Tuning a nanobody against a Halteria lysozyme

The target is a lysozyme from Halteria grandinella, possibly a single domain of a larger protein.

Target sequence: MDKFSTPSFNDHLSLIKHFEGYKGTTYKCPADVNTIGYGHTGKDVVDGMKITQEQGEKFLKEELKEHRGHVEKQFKGIPLKENQIGALTSFCYNVGPGNLNKSTLKKRILAGEDPNKVAKEELPKWNKAAGKELPGLSRRREAEAALFCK

The binder is a nanobody (VHH) of 126 residues, with three binding loops called CDR1, CDR2 and CDR3.

Starting binder sequence: QVQLVESGGGLVQAGGSLRLSCAASGRIDLVYFIGWFRQAQGKEREFVATISWRSGATYYTNSVKGRFTISRDDATNTVYLQMNSLKPEDTAIYYCAASESASLLVIRNPEFYLYWGQGTQVTVSS

Backbone model:
Amino acid sequence: MDKFSTPSFNDHLSLIKHFEGYKGTTYKCPADVNTIGYGHTGKDVVDGMKITQEQGEKFLKEELKEHRGHVEKQFKGIPLKENQIGALTSFCYNVGPGNLNKSTLKKRILAGEDPNKVAKEELPKWNKAAGKELPGLSRRREAEAALFCK
Amino acid sequence: QVQLVESGGGLVQAGGSLRLSCAASGRIDLVYFIGWFRQAQGKEREFVATISWRSGATYYTNSVKGRFTISRDDATNTVYLQMNSLKPEDTAIYYCAASESASLLVIRNPEFYLYWGQGTQVTVSS
Repeated sequence: MDKFSTPSFNDHLSLIKHFEGYKGTTYKCPADVNTIGYGHTGKDVVDGMKITQEQGEKFLKEELKEHRGHVEKQFKGIPLKENQIGALTSFCYNVGPGNLNKSTLKKRILAGEDPNKVAKEELPKWNKAAGKELPGLSRRREAEAALFCK
Repeated sequence: QVQLVESGGGLVQAGGSLRLSCAASGRIDLVYFIGWFRQAQGKEREFVATISWRSGATYYTNSVKGRFTISRDDATNTVYLQMNSLKPEDTAIYYCAASESASLLVIRNPEFYLYWGQGTQVTVSS
């Protein structure tokens, strides 16, 4: 509990904002696409558009509802706490619902193993690109495991 | 369950063009990116290009910028890779791949693409 006493964010939102970054004015991503906020794109993003941080968080929260839905559906019947759902939502956002669905993490939790033990052991395994461990992914998985286990 | 079927590979002389197609079917509603990776003989699979299924945004590796164009047809759920000004170093097996990751930070990483096609050979002769 000790690090995040501010009332403006839930823990998974703060985690995702940290790793995904924020920009409040329309910019071109490397692919020359209008982008704003925490990576929001779409027809609604026009040249010269400005948003507040609050509006950027709203876009992110709406996108996260989809991923939360995937988590709730896949773990239906498992009494997960909000911090646990949030951690899995962050993971799902990063790796996709198909990878979550096939994961050993999901299998072990559905089999009745202690969810905190499973999260600590399985999330860190998702830290590779092209067969090599990436420190940035390792840090993200550690943050997600810590959130899960709060 | 997403199925990807590539077509359009072949033999072409340097300077020539080819157009690859990737027909996608199944649970397309979960997909954020469909793109192309390639693997030359004896090399690791490398990112070529990807397109956001939701926004139409396109991303390319530097060595193909200006020569390759990725596009999509929503009516047929098909992704195209138009390859112009082909060079012998473009010779590879080209794979279509689909990712359900929403994060732009990992779109160049094959580990984050869950679904893969069978591959189609592109050979560029000098």

The site on the target takes in helical residues such as E20, E63, H67, Y93, N94 and L137, strand residues such as C29 and V33, and loop residues such as A31 and A129. Numbering runs sequentially along each chain and follows no antibody scheme. All structures and binding effects here are model predictions, so experiments might show something different.

Each round makes one or more substitutions in the parent sequence, meaning the best design so far. The first parent is the starting binder, which has no reliably modelled position on the target.

Round 1. Problem: Is predicted binding to the target diminished in the F112Y variant? Solution: Yes, diminished. The substitution adds a hydroxyl to an aromatic ring in the binder's CDR3. Neither version can be placed on the target with confidence, so there are no contacts to explain the decline. The parent keeps F112.

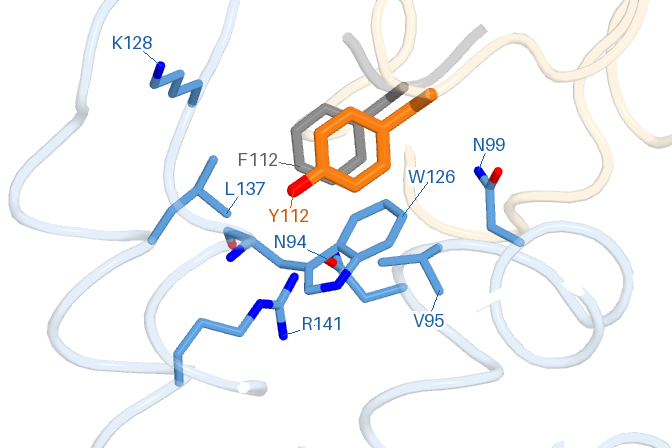
Binder substitution F112Y, with the old side chain in gray, the new one in orange, and target residues including V95, W126 and L137 in blue. The close-ups each come from a single predicted structure, whose polar contacts are dashed; the text counts only contacts that most of the models share.

Round 2. Problem: Does the A102V variant hold on to the target more tightly? Solution: Seemingly not; its predicted grip loosens. Valine puts a branched side chain in place of a methyl group in CDR3. The binder still lacks a dependable pose, so the cause remains unknown, and A102 stays.

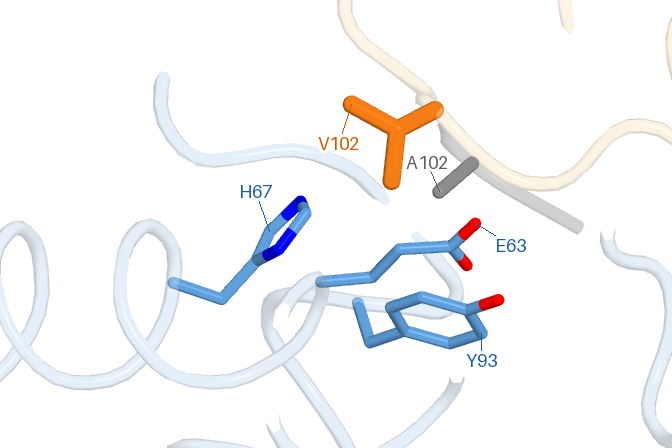
Binder substitution A102V, shown with target residues E63, H67 and Y93.

Round 3. Problem: What happens to binding in the Y59W variant? Solution: It is predicted to go up. Where the tyrosine version has no settled placement, the new CDR2 tryptophan rests against the target's C29 and A31. Its broad indole ring plausibly covers these small nonpolar residues well enough to help anchor the binder. Y59W joins the parent sequence.

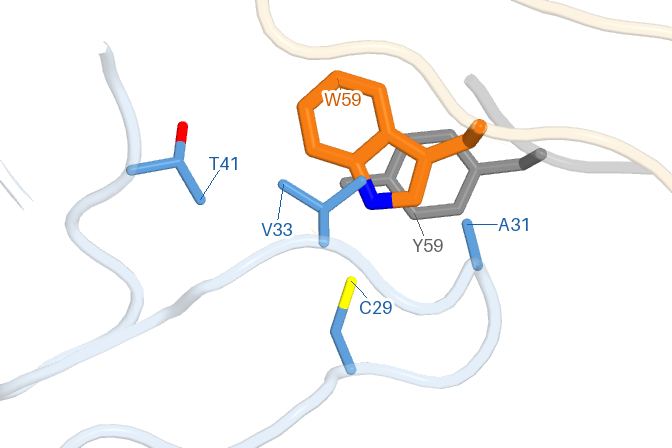
Binder substitution Y59W, shown with target residues C29, A31, V33 and T41.

Round 4. Problem: Would dropping the variant with S101D, F112Y and L114S mean missing a better binder? Solution: No, drop it; predicted binding declines sharply. In the parent's CDR3, S101 hydrogen bonds to the backbone of target N94 and touches V95. Binder F112 lies against the target's N94, V95 and L137, and binder L114 against its G98 and K102. The variant has no credible pose. Making these close contacts more polar may be costly, but no single substitution can be blamed.

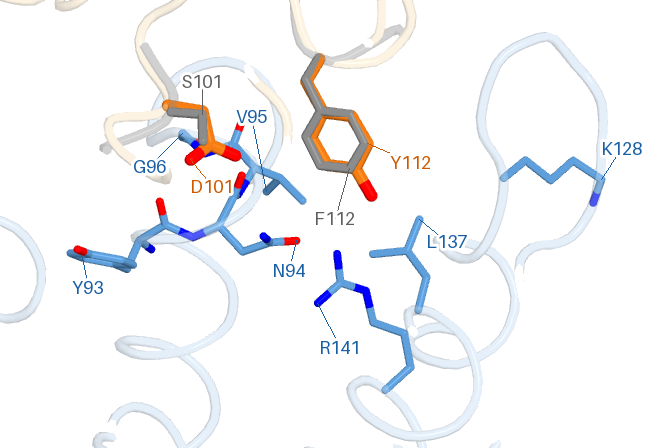
Binder substitutions F112Y and S101D, with the variant laid onto the earlier design's pose, near target residues N94, V95 and L137.

Round 5. Problem: Does R108F tend to improve or spoil binding to the target? Solution: In the model, it tends to spoil it. R108 in CDR3 only grazes the target's P30 and A31, and phenylalanine finds no lasting contact. Elsewhere, the salt bridge from binder R54 to target E63 disappears. The cost may therefore be indirect, with a change at the rim unsettling a charge pair. R108 is retained.

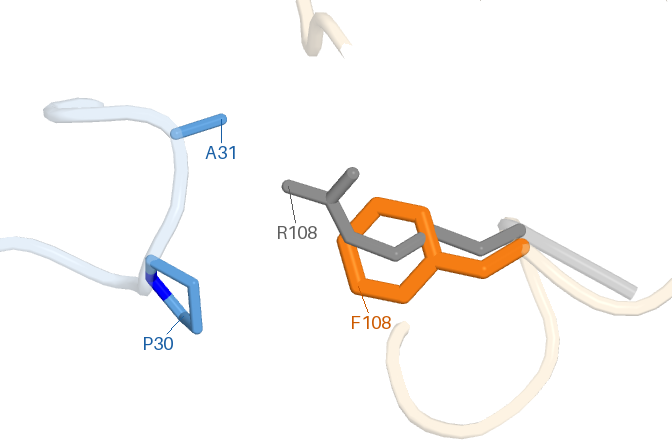
Binder substitution R108F, shown with target residues P30 and A31.

Round 6. Problem: Is predicted binding diminished in the Y32K variant? Solution: No, it is about the same. Y32 in CDR1 hydrogen bonds to and leans on the target's E63 and H67. Lysine instead forms salt bridges with target E63 and E66, while binder S101 loses touch with target V95. The charge pairing seems only to repay what is given up, and the parent is unchanged.

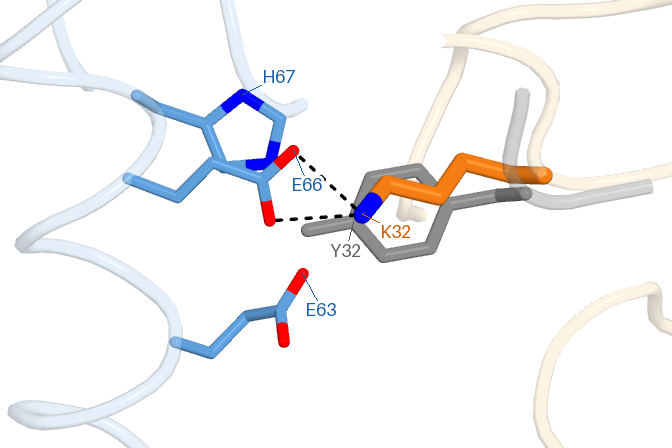
Binder substitution Y32K, shown with target residues E63, E66 and H67.

Round 7. Problem: Does the Y32R variant hold on to the target more tightly? Solution: Seemingly yes, according to the prediction. Arginine also trades the tyrosine's contacts with target E63 and H67 for salt bridges to E63 and E66. Lysine has the same partners, so charge alone does not explain the gain. Arginine's longer reach and flat guanidinium group may engage the carboxylates with better geometry. Y32R is carried forward.

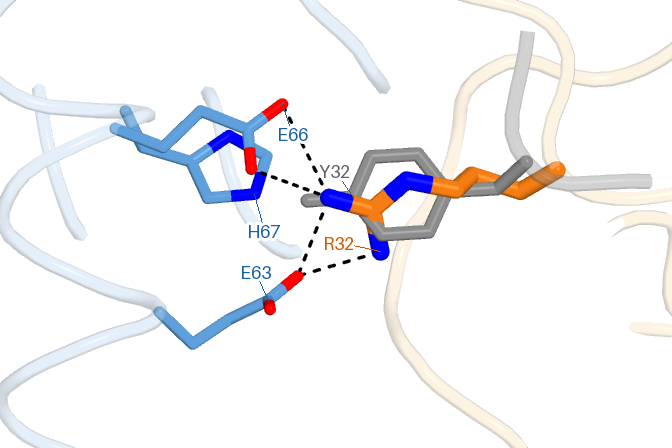
Binder substitution Y32R, shown with target residues E63, E66 and H67.

Round 8. Problem: What happens to binding when L30F, E100D and F112D are made together? Solution: It is predicted to fall steeply. In the parent, L30 in CDR1 just brushes the target's H70 and P97. E100 in CDR3 lies along target G96 and P97 and hydrogen bonds to the G98 backbone, while F112 covers target N94, V95 and L137. The variant can no longer be placed reliably. Aspartate may be too short at 100 or too polar at 112, though the effects cannot be separated. The parent stands.

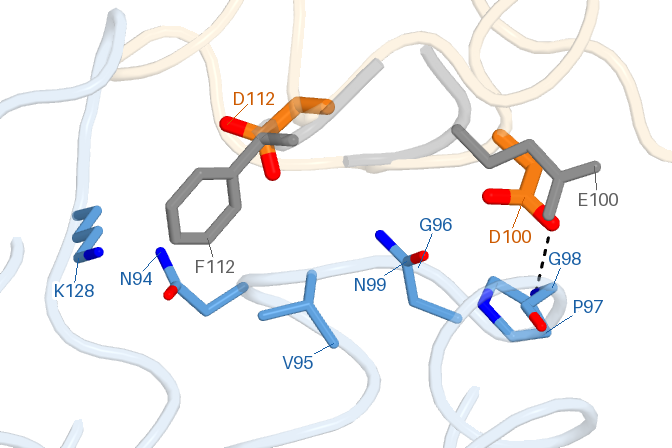
Binder substitutions E100D and F112D, shown with target residues including V95, G96, P97 and G98.

Round 9. Problem: I'm tempted to drop L105V from the panel. Would that mean missing a better binder? Solution: No, it is predicted to bind about the same. Both leucine and valine at this CDR3 position sit against target E20. Binder E111 gains contact with target K128, and binder S101 loses it with V95. Neither hydrocarbon side chain can hydrogen bond to a glutamate, which may be why the swap matters little. L105 remains.

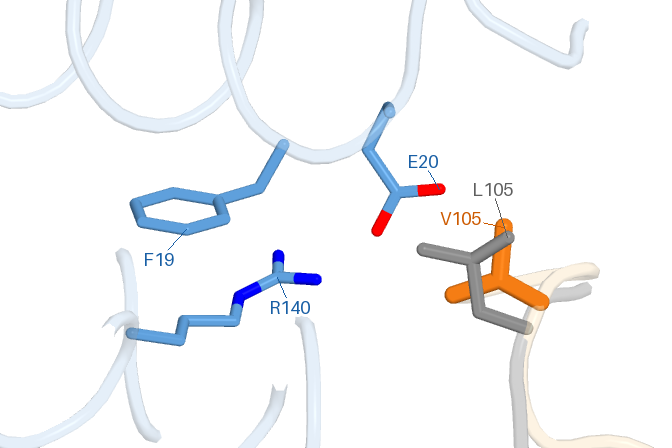
Binder substitution L105V, shown with target residues F19, E20 and R140.

Round 10. Problem: Does L114I tend to improve or spoil predicted binding? Solution: It seems to do neither. Isoleucine keeps the leucine's contacts with target G98 and K102 and adds N99. Binder K65, in the framework, gains a hydrogen bond to the target's P30 backbone, and binder A102 meets E63, while binder S101 parts from V95. Added contacts need not bring a net gain, and the two isomers appear to serve equally. The parent keeps L114.

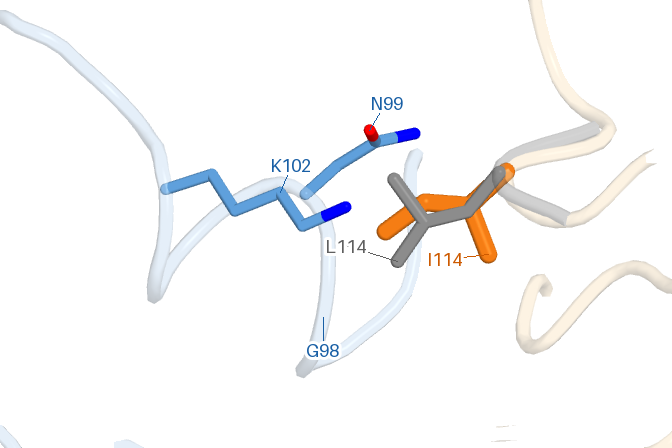
Binder substitution L114I, shown with target residues G98, N99 and K102.

Round 11. Problem: Is predicted binding diminished in the L104W variant? Solution: Yes, diminished. L104 in CDR3 touches target G39, and tryptophan spreads further, onto Y27, C29 and P30 as well. However, binder N109 loses its hydrogen bond to the backbone of target K128. Fitting the bulky ring may shift the loop at a cost that the extra surface does not cover. L104 stays.

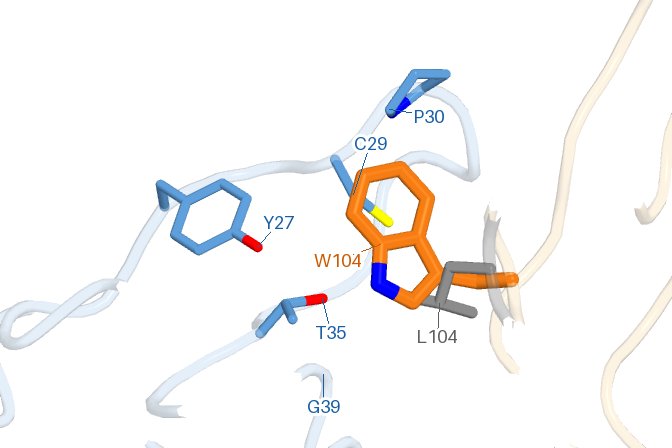
Binder substitution L104W, shown with target residues Y27, C29, P30 and G39.

Round 12. Problem: Does the variant with A102S, L105Q and N109L hold on more tightly? Solution: Seemingly yes, by a large predicted margin. S102 keeps the alanine's packing and backbone hydrogen bond with target Y93, and adds close contact and hydrogen bonds with E63 and H67. Q105 gives up the leucine's contact with target E20, hydrogen bonds to N94 and R140, and rests on L137. L109 forfeits the asparagine's bond to the target's K128 backbone but packs against L134 as well as A129. Nearby, binder S103 gains hydrogen bonds to target Y93 and N94, and binder S55 meets G42. The binder also loses contacts from S101 to V95, E111 to G131 and F112 to N94. Polar groups now find polar partners and leucine finds a nonpolar patch, a likely reason for the gain, although the credit cannot be divided. All three substitutions enter the parent sequence.

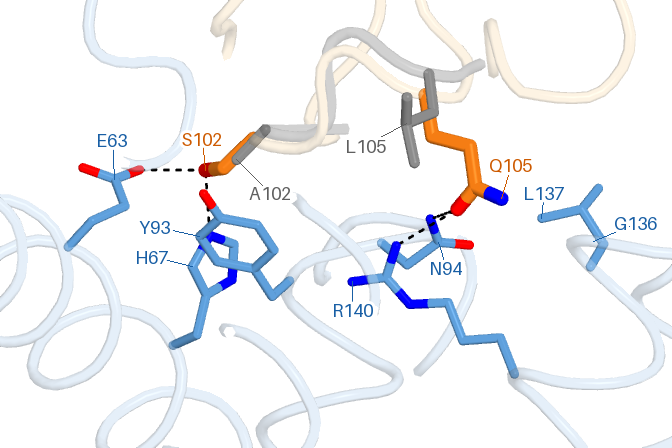
Binder substitutions A102S and L105Q, shown with target residues including E63, H67, N94 and R140.

Round 13. Problem: What happens to binding with S102A, R108P and F112Y combined? Solution: It is predicted to drop a long way. Alanine at 102 keeps its hold on target Y93 but loses E63 and H67. Proline at 108 loses the arginine's faint contact with target P30 and A31, and tyrosine at 112 adds W126 to V95 and L137. Binder R32 gains a hydrogen bond to target H67, while binder S55 leaves G42. The missing serine hydroxyl, a proline-constrained loop and a more polar ring could each contribute. None of the three is kept.

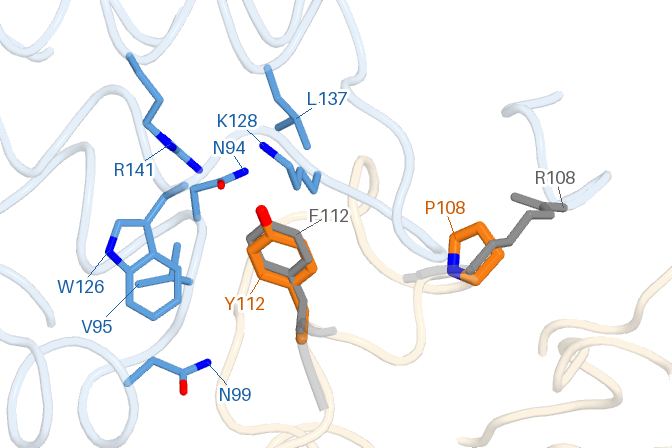
Binder substitutions F112Y and R108P, shown with target residues including V95, W126 and L137.

Round 14. Problem: Would leaving out L114A mean missing a better binder? Solution: No; predicted binding declines. In the current parent, L114 lies against target G98. Alanine loses that contact and shows a backbone hydrogen bond with target K102 instead. Since isoleucine is tolerated here, the position seems to need nonpolar bulk that a methyl group cannot supply. L114 is retained.

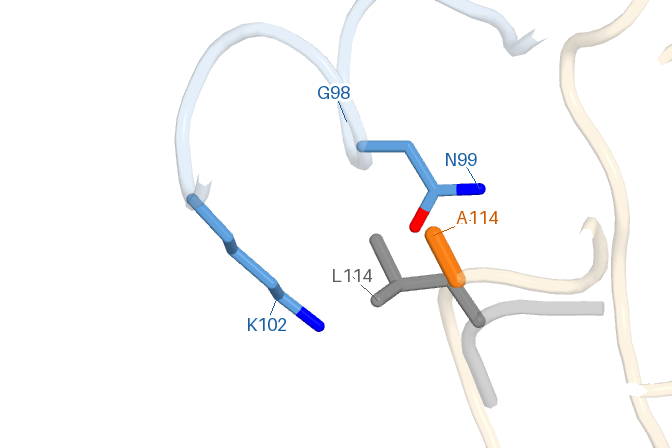
Binder substitution L114A, shown with target residues G98, N99 and K102.

Round 15. Problem: Does S103N tend to improve or spoil binding? Solution: It is predicted to spoil it badly. S103 in CDR3 nestles against target Y93 and N94, hydrogen bonds to E20 and N94, and pairs backbone to backbone with Y93. Asparagine only skims these residues and R140. Its neighbors suffer too: binder S102 loses its packing on H67, and binder Q105 its bond to N94 and its contact with L137. The space probably fits a hydroxyl but not a larger amide, so the parent keeps S103.

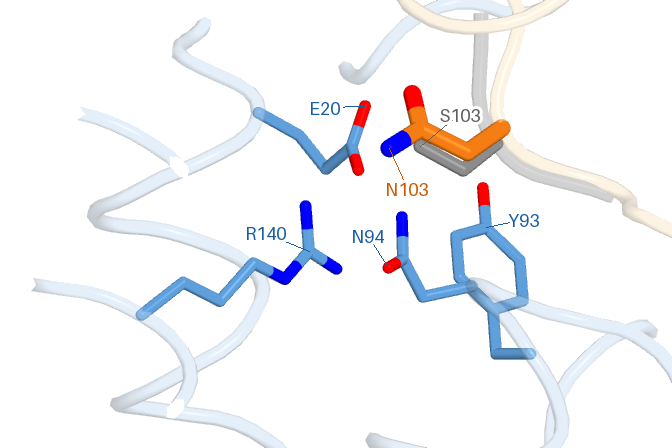
Binder substitution S103N, shown with target residues E20, Y93, N94 and R140.

Round 16. Problem: Is predicted binding diminished in the F112N variant? Solution: Yes, greatly. The phenyl ring covers the target's V95 and L137, whereas asparagine makes only glancing contact with N94, V95 and N99. Binder S101 regains contact with V95, apparently with little benefit. A small polar side chain likely leaves this hydrophobic patch poorly covered. F112 stays.

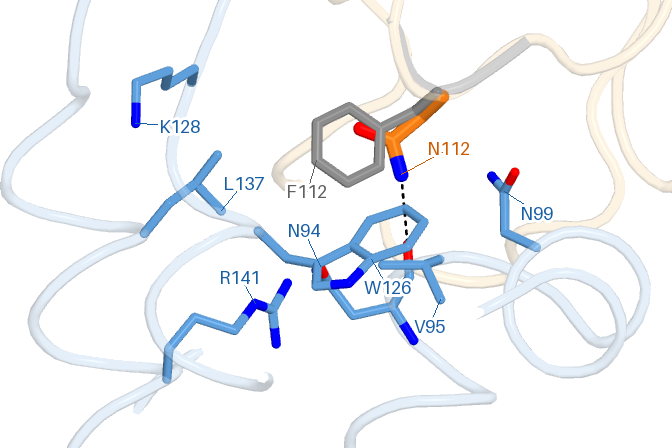
Binder substitution F112N, shown with target residues including N94, V95, N99 and L137.

Round 17. Problem: Does the F112L variant hold on to the target more tightly? Solution: Seemingly not; its predicted grip loosens, though less than with asparagine. Leucine still contacts target V95 but no longer reaches L137. Binder S101 picks up V95, while binder Q105 loses L137 and binder S55 loses G42. Being hydrophobic seems to help, but spanning the patch appears to take the full ring. The parent is unchanged.

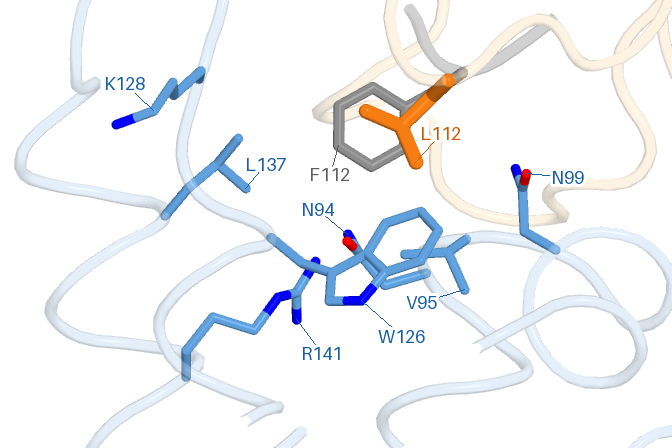
Binder substitution F112L, shown with target residues including V95, W126 and L137.

The best design overall is the parent from round 12, carrying Y32R, Y59W, A102S, L105Q and N109L. It is predicted to bind far better than the starting binder, and its interface is modelled with confidence.

Final binder sequence: QVQLVESGGGLVQAGGSLRLSCAASGRIDLVRFIGWFRQAQGKEREFVATISWRSGATWYTNSVKGRFTISRDDATNTVYLQMNSLKPEDTAIYYCAASESSSLQVIRLPEFYLYWGQGTQVTVSS

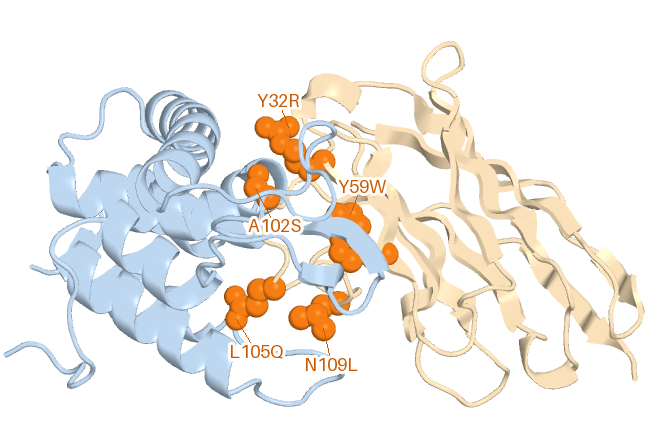
The whole final complex, with the target in pale blue, the binder in pale orange, and the side chains that differ from the start as orange spheres.

Against this target, the predictions favor a CDR3 whose small polar residues fit closely around the target's Y93 and N94. Binder S101, S102 and S103 all hydrogen bond there, with S102 also reaching E63 and H67, and S103 reaching E20. Binder Q105 links target N94 and R140. The evidence is most direct for S103, since S102 and Q105, like L109, are tested only in combination.

Around that core, the predictions favor arginine at binder position 32, joining binder R54 opposite the acidic E63 and E66, and tryptophan at 59 over the target's C29, A31, V33 and T41. They also favor phenylalanine at 112 across target V95 and L137, leucine at 109 on A129 and L134, and leucine or isoleucine at 114 beside G98.

The changes they discourage are enlarging S103 to asparagine, trimming L114 to alanine, placing tryptophan at 104 or phenylalanine at 108, and replacing F112, where every alternative tried, alone or in combination, comes with weaker predicted binding.